Interviewer: The target is a VHS domain-containing protein from Spirurina, possibly just one domain of it: MAKRFERQLDKATDSTLIDPNWDAIMECVDLIRGGEVPVKAAAVAIKKRYHNENPHVAHHALLVLEACMKNCGVKFHAEIATKDFMEDLKNLSLESTPDKVSSDLT

The starting minibinder is: SEEEALPEAIEEVIEDFEELLESLEESSGSESSIERLIHRTVLRVINTLIEDFRAEIEELRRRRRRRRRRRRQ

Folding the sequences together gives this model.
């Protein structure tokens, strides 16, 4: 079960994608809705992908997150509506801005 | 139990997102196209979450109103 989800997530966040792989994204959604992967495990796996050093992988992972939020219902909303998860998204957004005046130089 | 904690958590998330939106508007200046795309996607995710959470709060309030009306019956 988790193996199938991770395979589709890898396709959806592949570093070589130019355009979104909506087939893979929606398969991730369907696996979550079908109960074939725990919501918490799915959220953790997606979070790992948007922390990838490659910004293309990160962007695609955010697209998966958005699709899950729109299609997986209150169970998924409850998992992401936490302070820790929201602060992580805020930090990701701040990290992608050019405002790095005195960020770590070491 | 999530029904009891969820409205409070949603209100905090909405407040945090509104502050983040204000901060991002002040800090705009991304030059890279991929960095702009990430920034826009995060903003879109944040706005959609606010709209969905507001709808959840409205549904919860409607359920409470039904229960209050029936207490006098």
């Amino acid at each position: 079960m988790a193996k199938r989800f991770e395979r589709q997530l890898d396709k959806a966040t592949d570093s070589t994608l130019i355009d979104p792989n909506w087939d893979a994204i929606m398969e991730c959604v369907d696996l979550i809705r079908g109960g074939e992967v725990p919501v918490k495990a799915a959220a953790v796996a997606i979070k790992k992908r948007y922390h990838n050093e490659n910004p293309h992988v990160a962007h695609h992972a955010l697209l998966v997150l958005e699709a899950c939020m729109k299609n997986c219902g209150v169970k998924f909303h409850a998992e992401i509506a936490t302070k820790d998860f929201m602060e992580d998204l805020k930090n990701l957004s701040l990290e992608s801005t050019p405002d790095k005046v005195s960020s770590d130089l070491t | 139990s999530e029904e009891e904690a969820l409205p409070e958590a949603i209100e905090e998330v909405i407040e945090d997102f509104e502050e983040l939106l204000e901060s991002l508007e002040e800090s705009s200046g991304s030059e890279s196209s991929i960095e702009r795309l990430i920034h826009r996607t995060v903003l879109r995710v944040i706005n959609t979450l606010i709209e969905d959470f507001r709808a959840e709060i409205e549904e919860l309030r409607r359920r409470r109103r039904r229960r209050r009306r029936r207490r006098r019956q």

Designer: All structures here are computer models, and all outcomes are predicted from their interfaces rather than measured.

Interviewer: What does F17I+I38L do?

Designer: It ranks lower, so the starting design remains the parent sequence. The binder's Phe17, in helix 1, rests on target Met86, while its Ile38, in helix 2, meets target Pro55, His59 and Leu62. Both replacements are hydrophobic, yet the variant has no reliable placement. Shape may matter at either site.

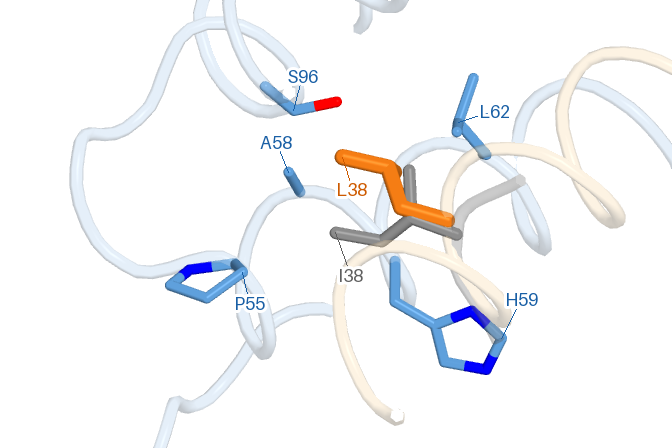
I38L near target Pro55, His59 and Leu62, with the old side chain gray, the new one orange and target residues blue. Throughout, dashed lines are the polar contacts of just the one model drawn; only those that persist from model to model count as bonds in the text.

Interviewer: And L6F+D16W+L24Q+I34T?

Designer: This ranks worse, with no dependable pose. Tryptophan cannot keep binder Asp16's salt bridge to target Lys83, and threonine offers less nonpolar surface than Ile34 to target Pro55, His56 and His59. Either could hurt. Binder Leu6 and Leu24 have little or no contact to lose.

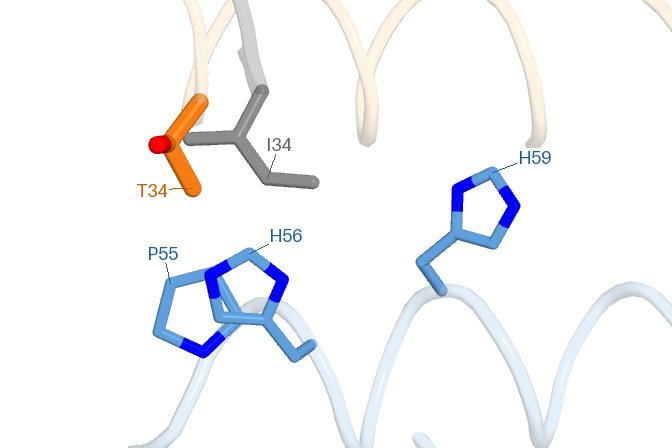
I34T beside target Pro55, His56 and His59.

Interviewer: What about I38Y alone?

Designer: Tyrosine ranks lower and leaves the binding pose uncertain. I infer that the patch formed by target Pro55, His59 and Leu62 suits isoleucine's compact, branched shape better than a long ring with a hydroxyl.

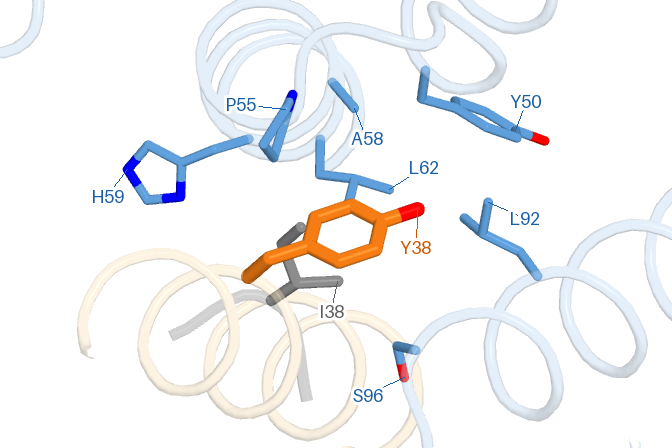
I38Y among target residues including Pro55, His59 and Leu62.

Interviewer: How does L6V+R44H+L49R+D52F fare?

Designer: It ranks worse, without a trustworthy pose. In the parent sequence, Arg44 pairs with target Glu66, Asp52 touches target His77, and Leu49 sits against target Met69, Ile80 and Met86. Histidine is a poor salt-bridge partner, and Arg49 would bring charge into a greasy patch, but these effects aren't separated.

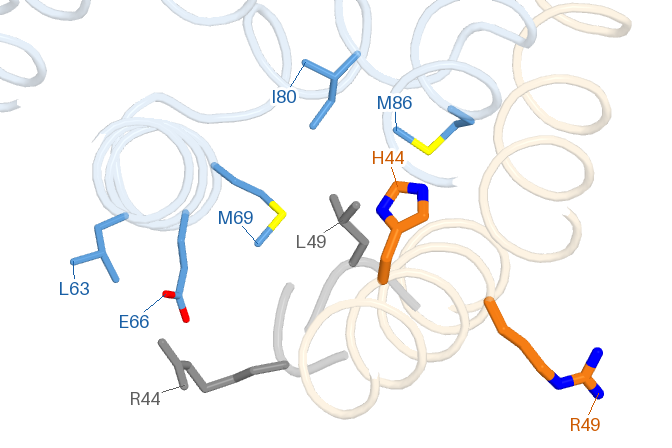
L49R and R44H laid onto the earlier pose, near target Glu66, Met69, Ile80 and Met86.

Interviewer: What happens with L6F+L20M+I38S+V45A?

Designer: The variant ranks lower and cannot be placed reliably. Serine and alanine shrink the binder side chains facing target Leu62 and Glu66, plausibly thinning helix 2's packing. Binder Leu20, against target Lys90, changes too, so the cause stays open.

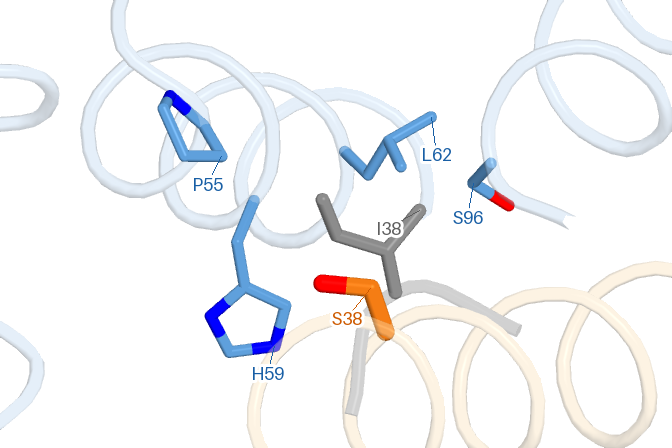
I38S laid onto the earlier pose, near target Pro55, His59 and Leu62.

Interviewer: And L24V?

Designer: It ranks about level, and the parent sequence stays. Binder Leu24 only grazes target Ser93 and Leu94, whereas valine settles against Ser93. This edge of helix 1 seems to tolerate a smaller hydrophobic residue.

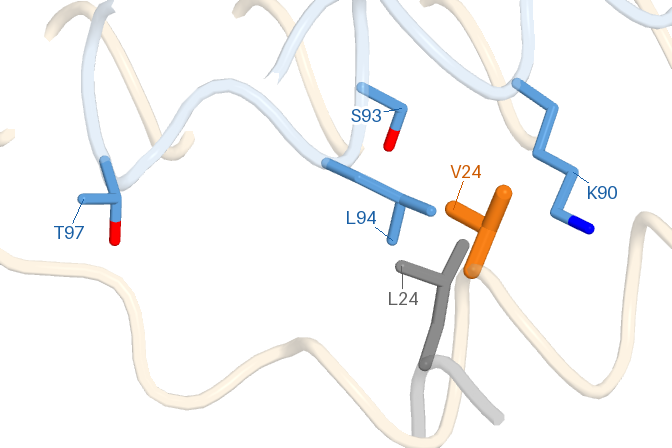
L24V near target Ser93 and Leu94.

Interviewer: What comes of S28K+G29P+S30K+F53L?

Designer: This ranks higher and becomes the parent sequence. In the binder's loop, Ser30 only skims target Ser96 and Pro98, but Lys30 reaches the backbone of target Ser93 with a hydrogen bond. Lys28 and Pro29 make no lasting contact, though proline may stiffen the loop.

In helix 2, Leu53 touches target His77 and Ala81 more lightly than phenylalanine, while binder Leu49 gains target Ala81 and binder Glu56 gains target Val74. No single substitution can take the credit.

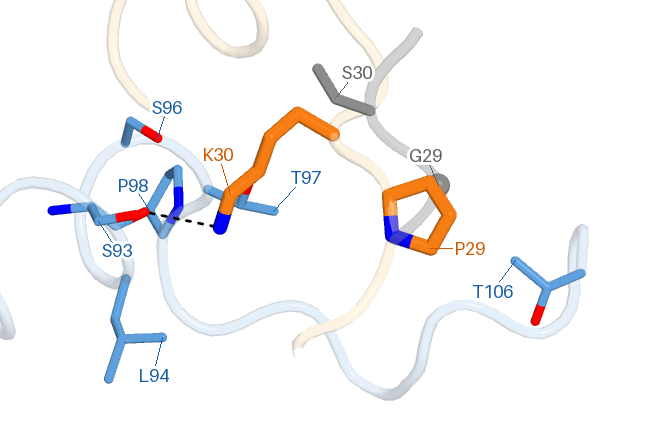
S30K and G29P near target Ser93, Ser96 and Pro98.

Interviewer: How about F17L+D52S?

Designer: The ranking hardly moves, so neither is kept. Binder Phe17 now spans target Ala81, Phe85 and Met86, whereas leucine keeps only Met86. Ser52 still touches target His77 but lacks aspartate's hydrogen bond. New contacts elsewhere, including binder Leu49 with target Met86, may compensate.

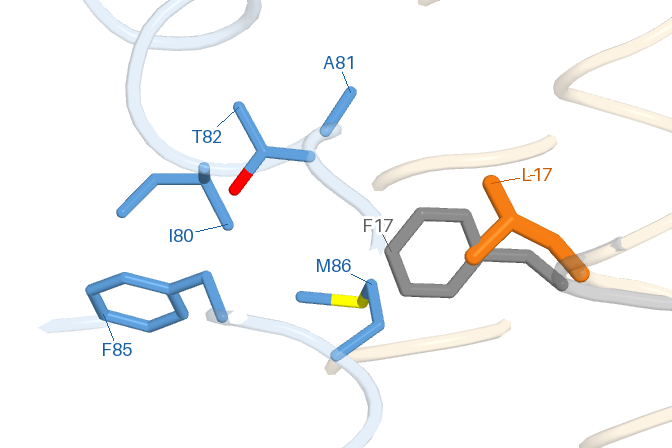
F17L beside target Ala81, Phe85 and Met86.

Interviewer: What does E56D do?

Designer: It ranks far higher and is carried forward. Like glutamate, the binder's Asp56 lies against target Val74, but it also hydrogen-bonds to target His77. Being one methylene shorter, it probably holds the carboxylate at a better distance. Nearby, binder Leu49 gains target Phe85 and binder Leu53 settles onto target Ala81, although binder Val45 loses target Glu66.

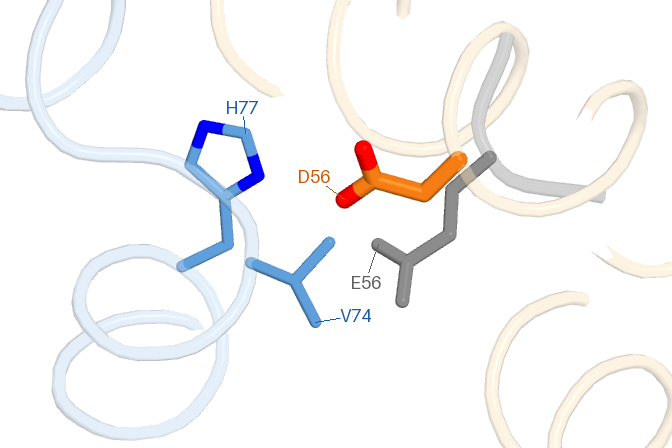
E56D beside target Val74 and His77.

Interviewer: And F17L+D52S on this background?

Designer: Again the rank is essentially unchanged, and the parent sequence stands. Leu17 gives up target Ala81 and Phe85 but holds Met86, while Ser52 preserves the contact with target His77. Apparently neither the ring at binder position 17 nor the charge at 52 is indispensable.

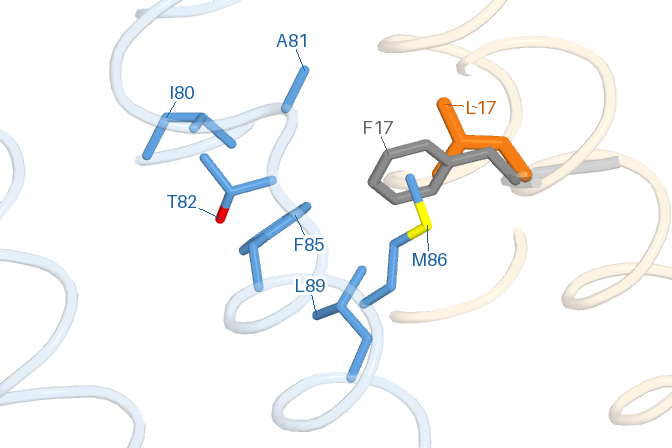
F17L near target Ala81, Phe85, Met86 and Leu89.

Interviewer: What about D52G+R64L?

Designer: The pair ranks better and joins the parent sequence. Without a side chain, Gly52 only brushes target His77, while binder Leu49 now reaches that histidine and binder Thr48 gains packing on target Glu66. Removing aspartate may let helix 2 sit closer. Binder position 64 has no steady contact before or after, but its contribution can't be excluded.

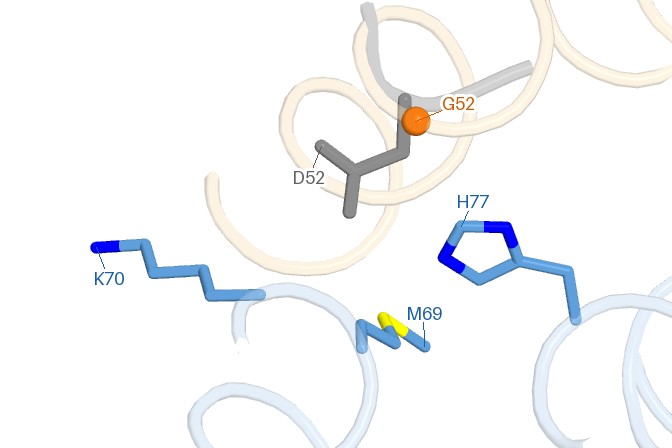
D52G near target Met69, Lys70 and His77.

Interviewer: How does F17W+V42T do?

Designer: It ranks far lower. Trp17 keeps phenylalanine's partners and adds target Leu89, but Thr42 only grazes that leucine, which Val42 packs against. Binder Val45 loses target Phe85, and binder Thr48 loses its hydrogen bond to target Glu66. A bulkier ring or a hydroxyl in this hydrophobic area could unseat helix 2.

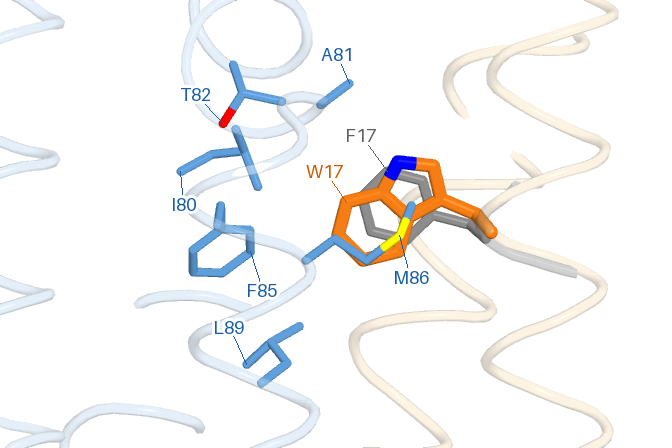
F17W beside target Ala81, Phe85, Met86 and Leu89.

Interviewer: And I38K+V42I+R44K+L49F?

Designer: That combination ranks worse. Lys44 preserves the salt bridge to target Glu66, Phe49 adds target Ile80, and Ile42 trades target Leu89 for Leu62 and Leu92. Lys38 abandons isoleucine's current partners, target Pro55 and Leu92, for Ala58. Charge in that nonpolar spot is one suspect, and binder Lys30's lost bond to target Ser93 is another.

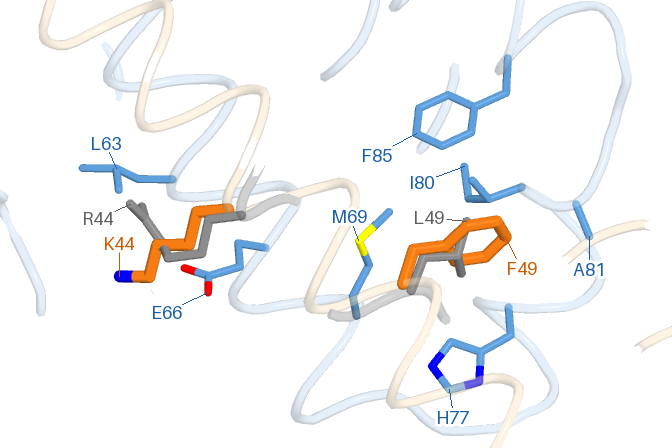
L49F and R44K near target Glu66, Met69, Ile80 and Phe85.

Interviewer: What follows from F17W+E35S+T48A+R67A?

Designer: The design ranks far worse, and its pose shifts. Trp17 leaves target Phe85 and Met86 for Val74 and Ala78, keeping Ala81. Ser35 retains little of glutamate's contact with target Ser96 and Thr97, and Ala48 cannot hydrogen-bond to target Glu66. Binder position 67 makes no steady contact either way. Several anchors change together, so blame is uncertain.

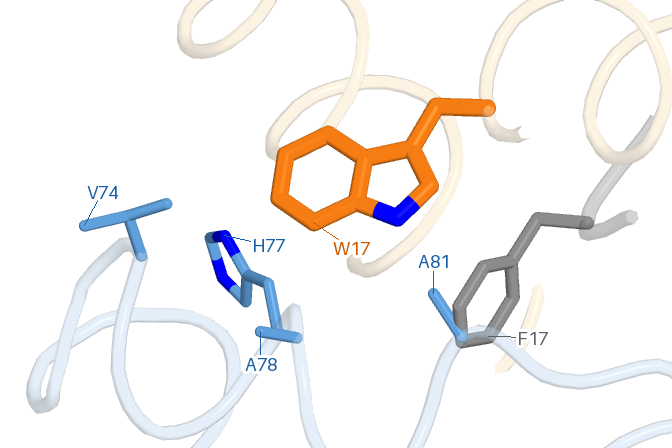
F17W near target Val74, Ala78 and Ala81, with the old binder laid onto the new pose.

Interviewer: And F17W+E31P?

Designer: It ranks lower. Trp17 again adds target Leu89, but binder Val45 and Leu49 both lose target Phe85, suggesting crowding. In the loop, Pro31 drops glutamate's faint touch on target Pro98, and binder Lys30 loses its bond to target Ser93. Tryptophan recurs in lower-ranked variants, though never alone.

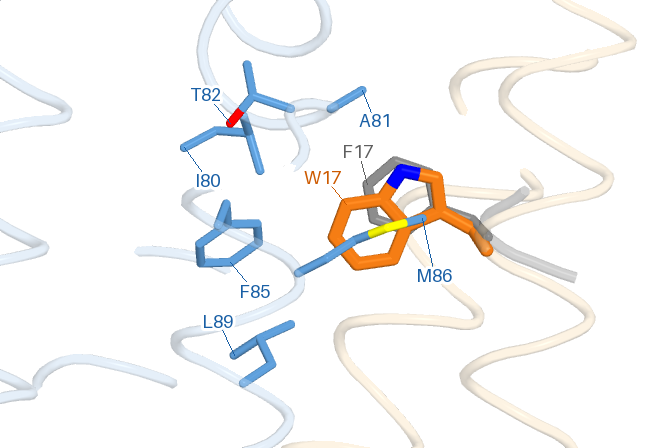
F17W near target Phe85, Met86 and Leu89.

Interviewer: What does K30R+L37F+V42I+T48S give?

Designer: This ranks below the parent sequence. Arg30 doesn't reproduce lysine's bond to target Ser93, and Ser48 keeps target Lys70 while losing Glu66 and Met69. Phe37 stays on target His59, and Ile42 moves from target Leu89 to Leu62, Leu92 and Ser93. Even chemically similar replacements can miss a partner.

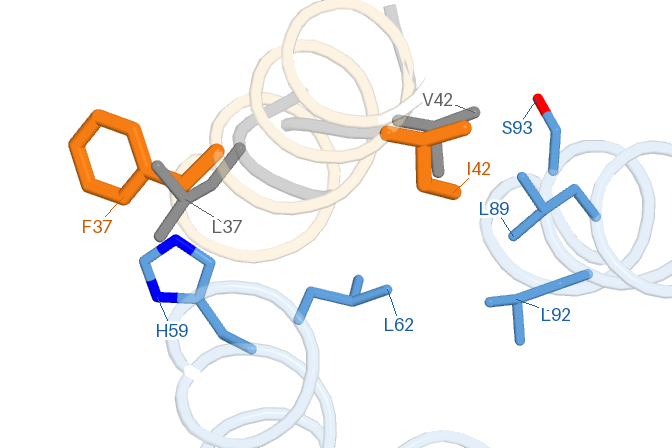
V42I and L37F near target His59, Leu62, Leu89 and Leu92.

Interviewer: How about L24K+E35T?

Designer: The two together rank far lower. Lys24 keeps target Ser93 but also lies against target Lys90, where like charges may repel. Thr35 holds target Ser96 and loses Thr97. Binder Lys30's backbone bond disappears, as does the packing of binder Phe17 and Val45 on target Phe85.

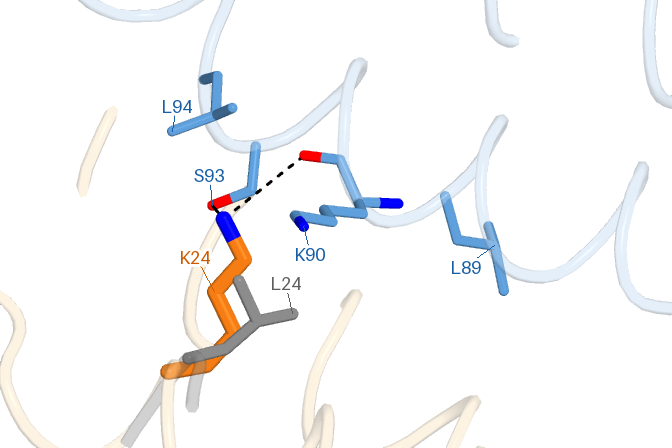
L24K beside target Lys90 and Ser93.

Interviewer: And E35D alone?

Designer: Aspartate ranks worse. The binder's Glu35 lies against target Ser96 and Thr97, whereas Asp35 has no stable partner. The charge is the same, so reach is the likely issue, which also fits the reduced contact of serine and threonine here. Binder Lys30 again loses its bond to target Ser93.

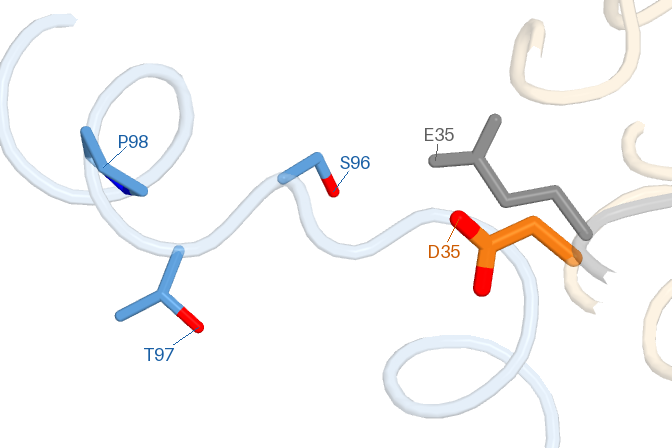
E35D near target Ser96, Thr97 and Pro98.

Interviewer: What about D16S+T48V?

Designer: It ranks lower. Ser16 still touches target Met86, and Val48 keeps threonine's packing on target Glu66, Met69 and Lys70. Valine has a similar shape but no hydroxyl, so the hydrogen bond to Glu66 goes. That may explain the drop, although binder position 16 also loses its charge.

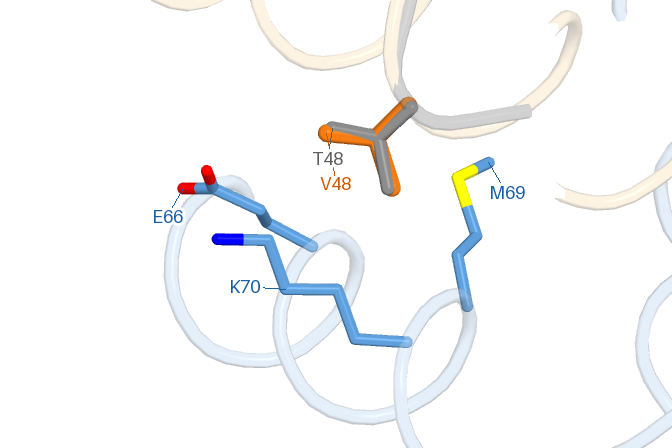
T48V beside target Glu66, Met69 and Lys70.

Interviewer: Which design ranks highest overall?

Designer: The one from step 11, carrying S28K+G29P+S30K+D52G+F53L+E56D+R64L. It ranks far above the start, with a confidently predicted interface.

Its sequence is: SEEEALPEAIEEVIEDFEELLESLEESKPKESSIERLIHRTVLRVINTLIEGLRADIEELRRRLRRRRRRRRQ

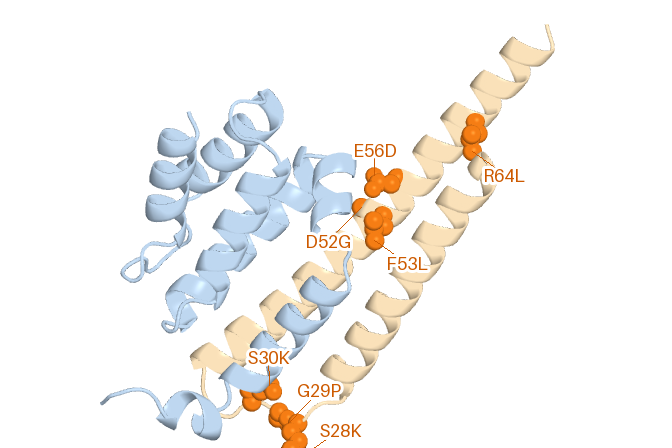
The final complex, with the target pale blue, the binder pale orange and side chains that differ from the start as orange spheres.

Interviewer: What does this target want from a binder?

Designer: The predictions favor a helix with moderately sized hydrophobic side chains along its contact face. Binder Ile34, Leu37 and Ile38 cover the area around target Pro55 and His59, Val42 and Ile46 meet target Leu89, and Val45 and Leu49 share target Met69 and Phe85. From the other helix, Phe17 and Leu20 cover target Met86, with leucine apparently tolerated at 17.

Around that core, they favor polar groups with the right reach. The clearest cases are a short aspartate at binder position 56 for target His77 and a longer glutamate at 35 for target Ser96 and Thr97. With less direct evidence, they favor Lys30 for the backbone of target Ser93, a positive charge at 44 and threonine at 48 for target Glu66, and a small residue at 52.

They disfavor tyrosine at binder position 38 and aspartate at 35. Tryptophan at 17, lysine at 24, charge at 38 or 49, and replacing Thr48 also look risky, though each is seen only alongside other substitutions.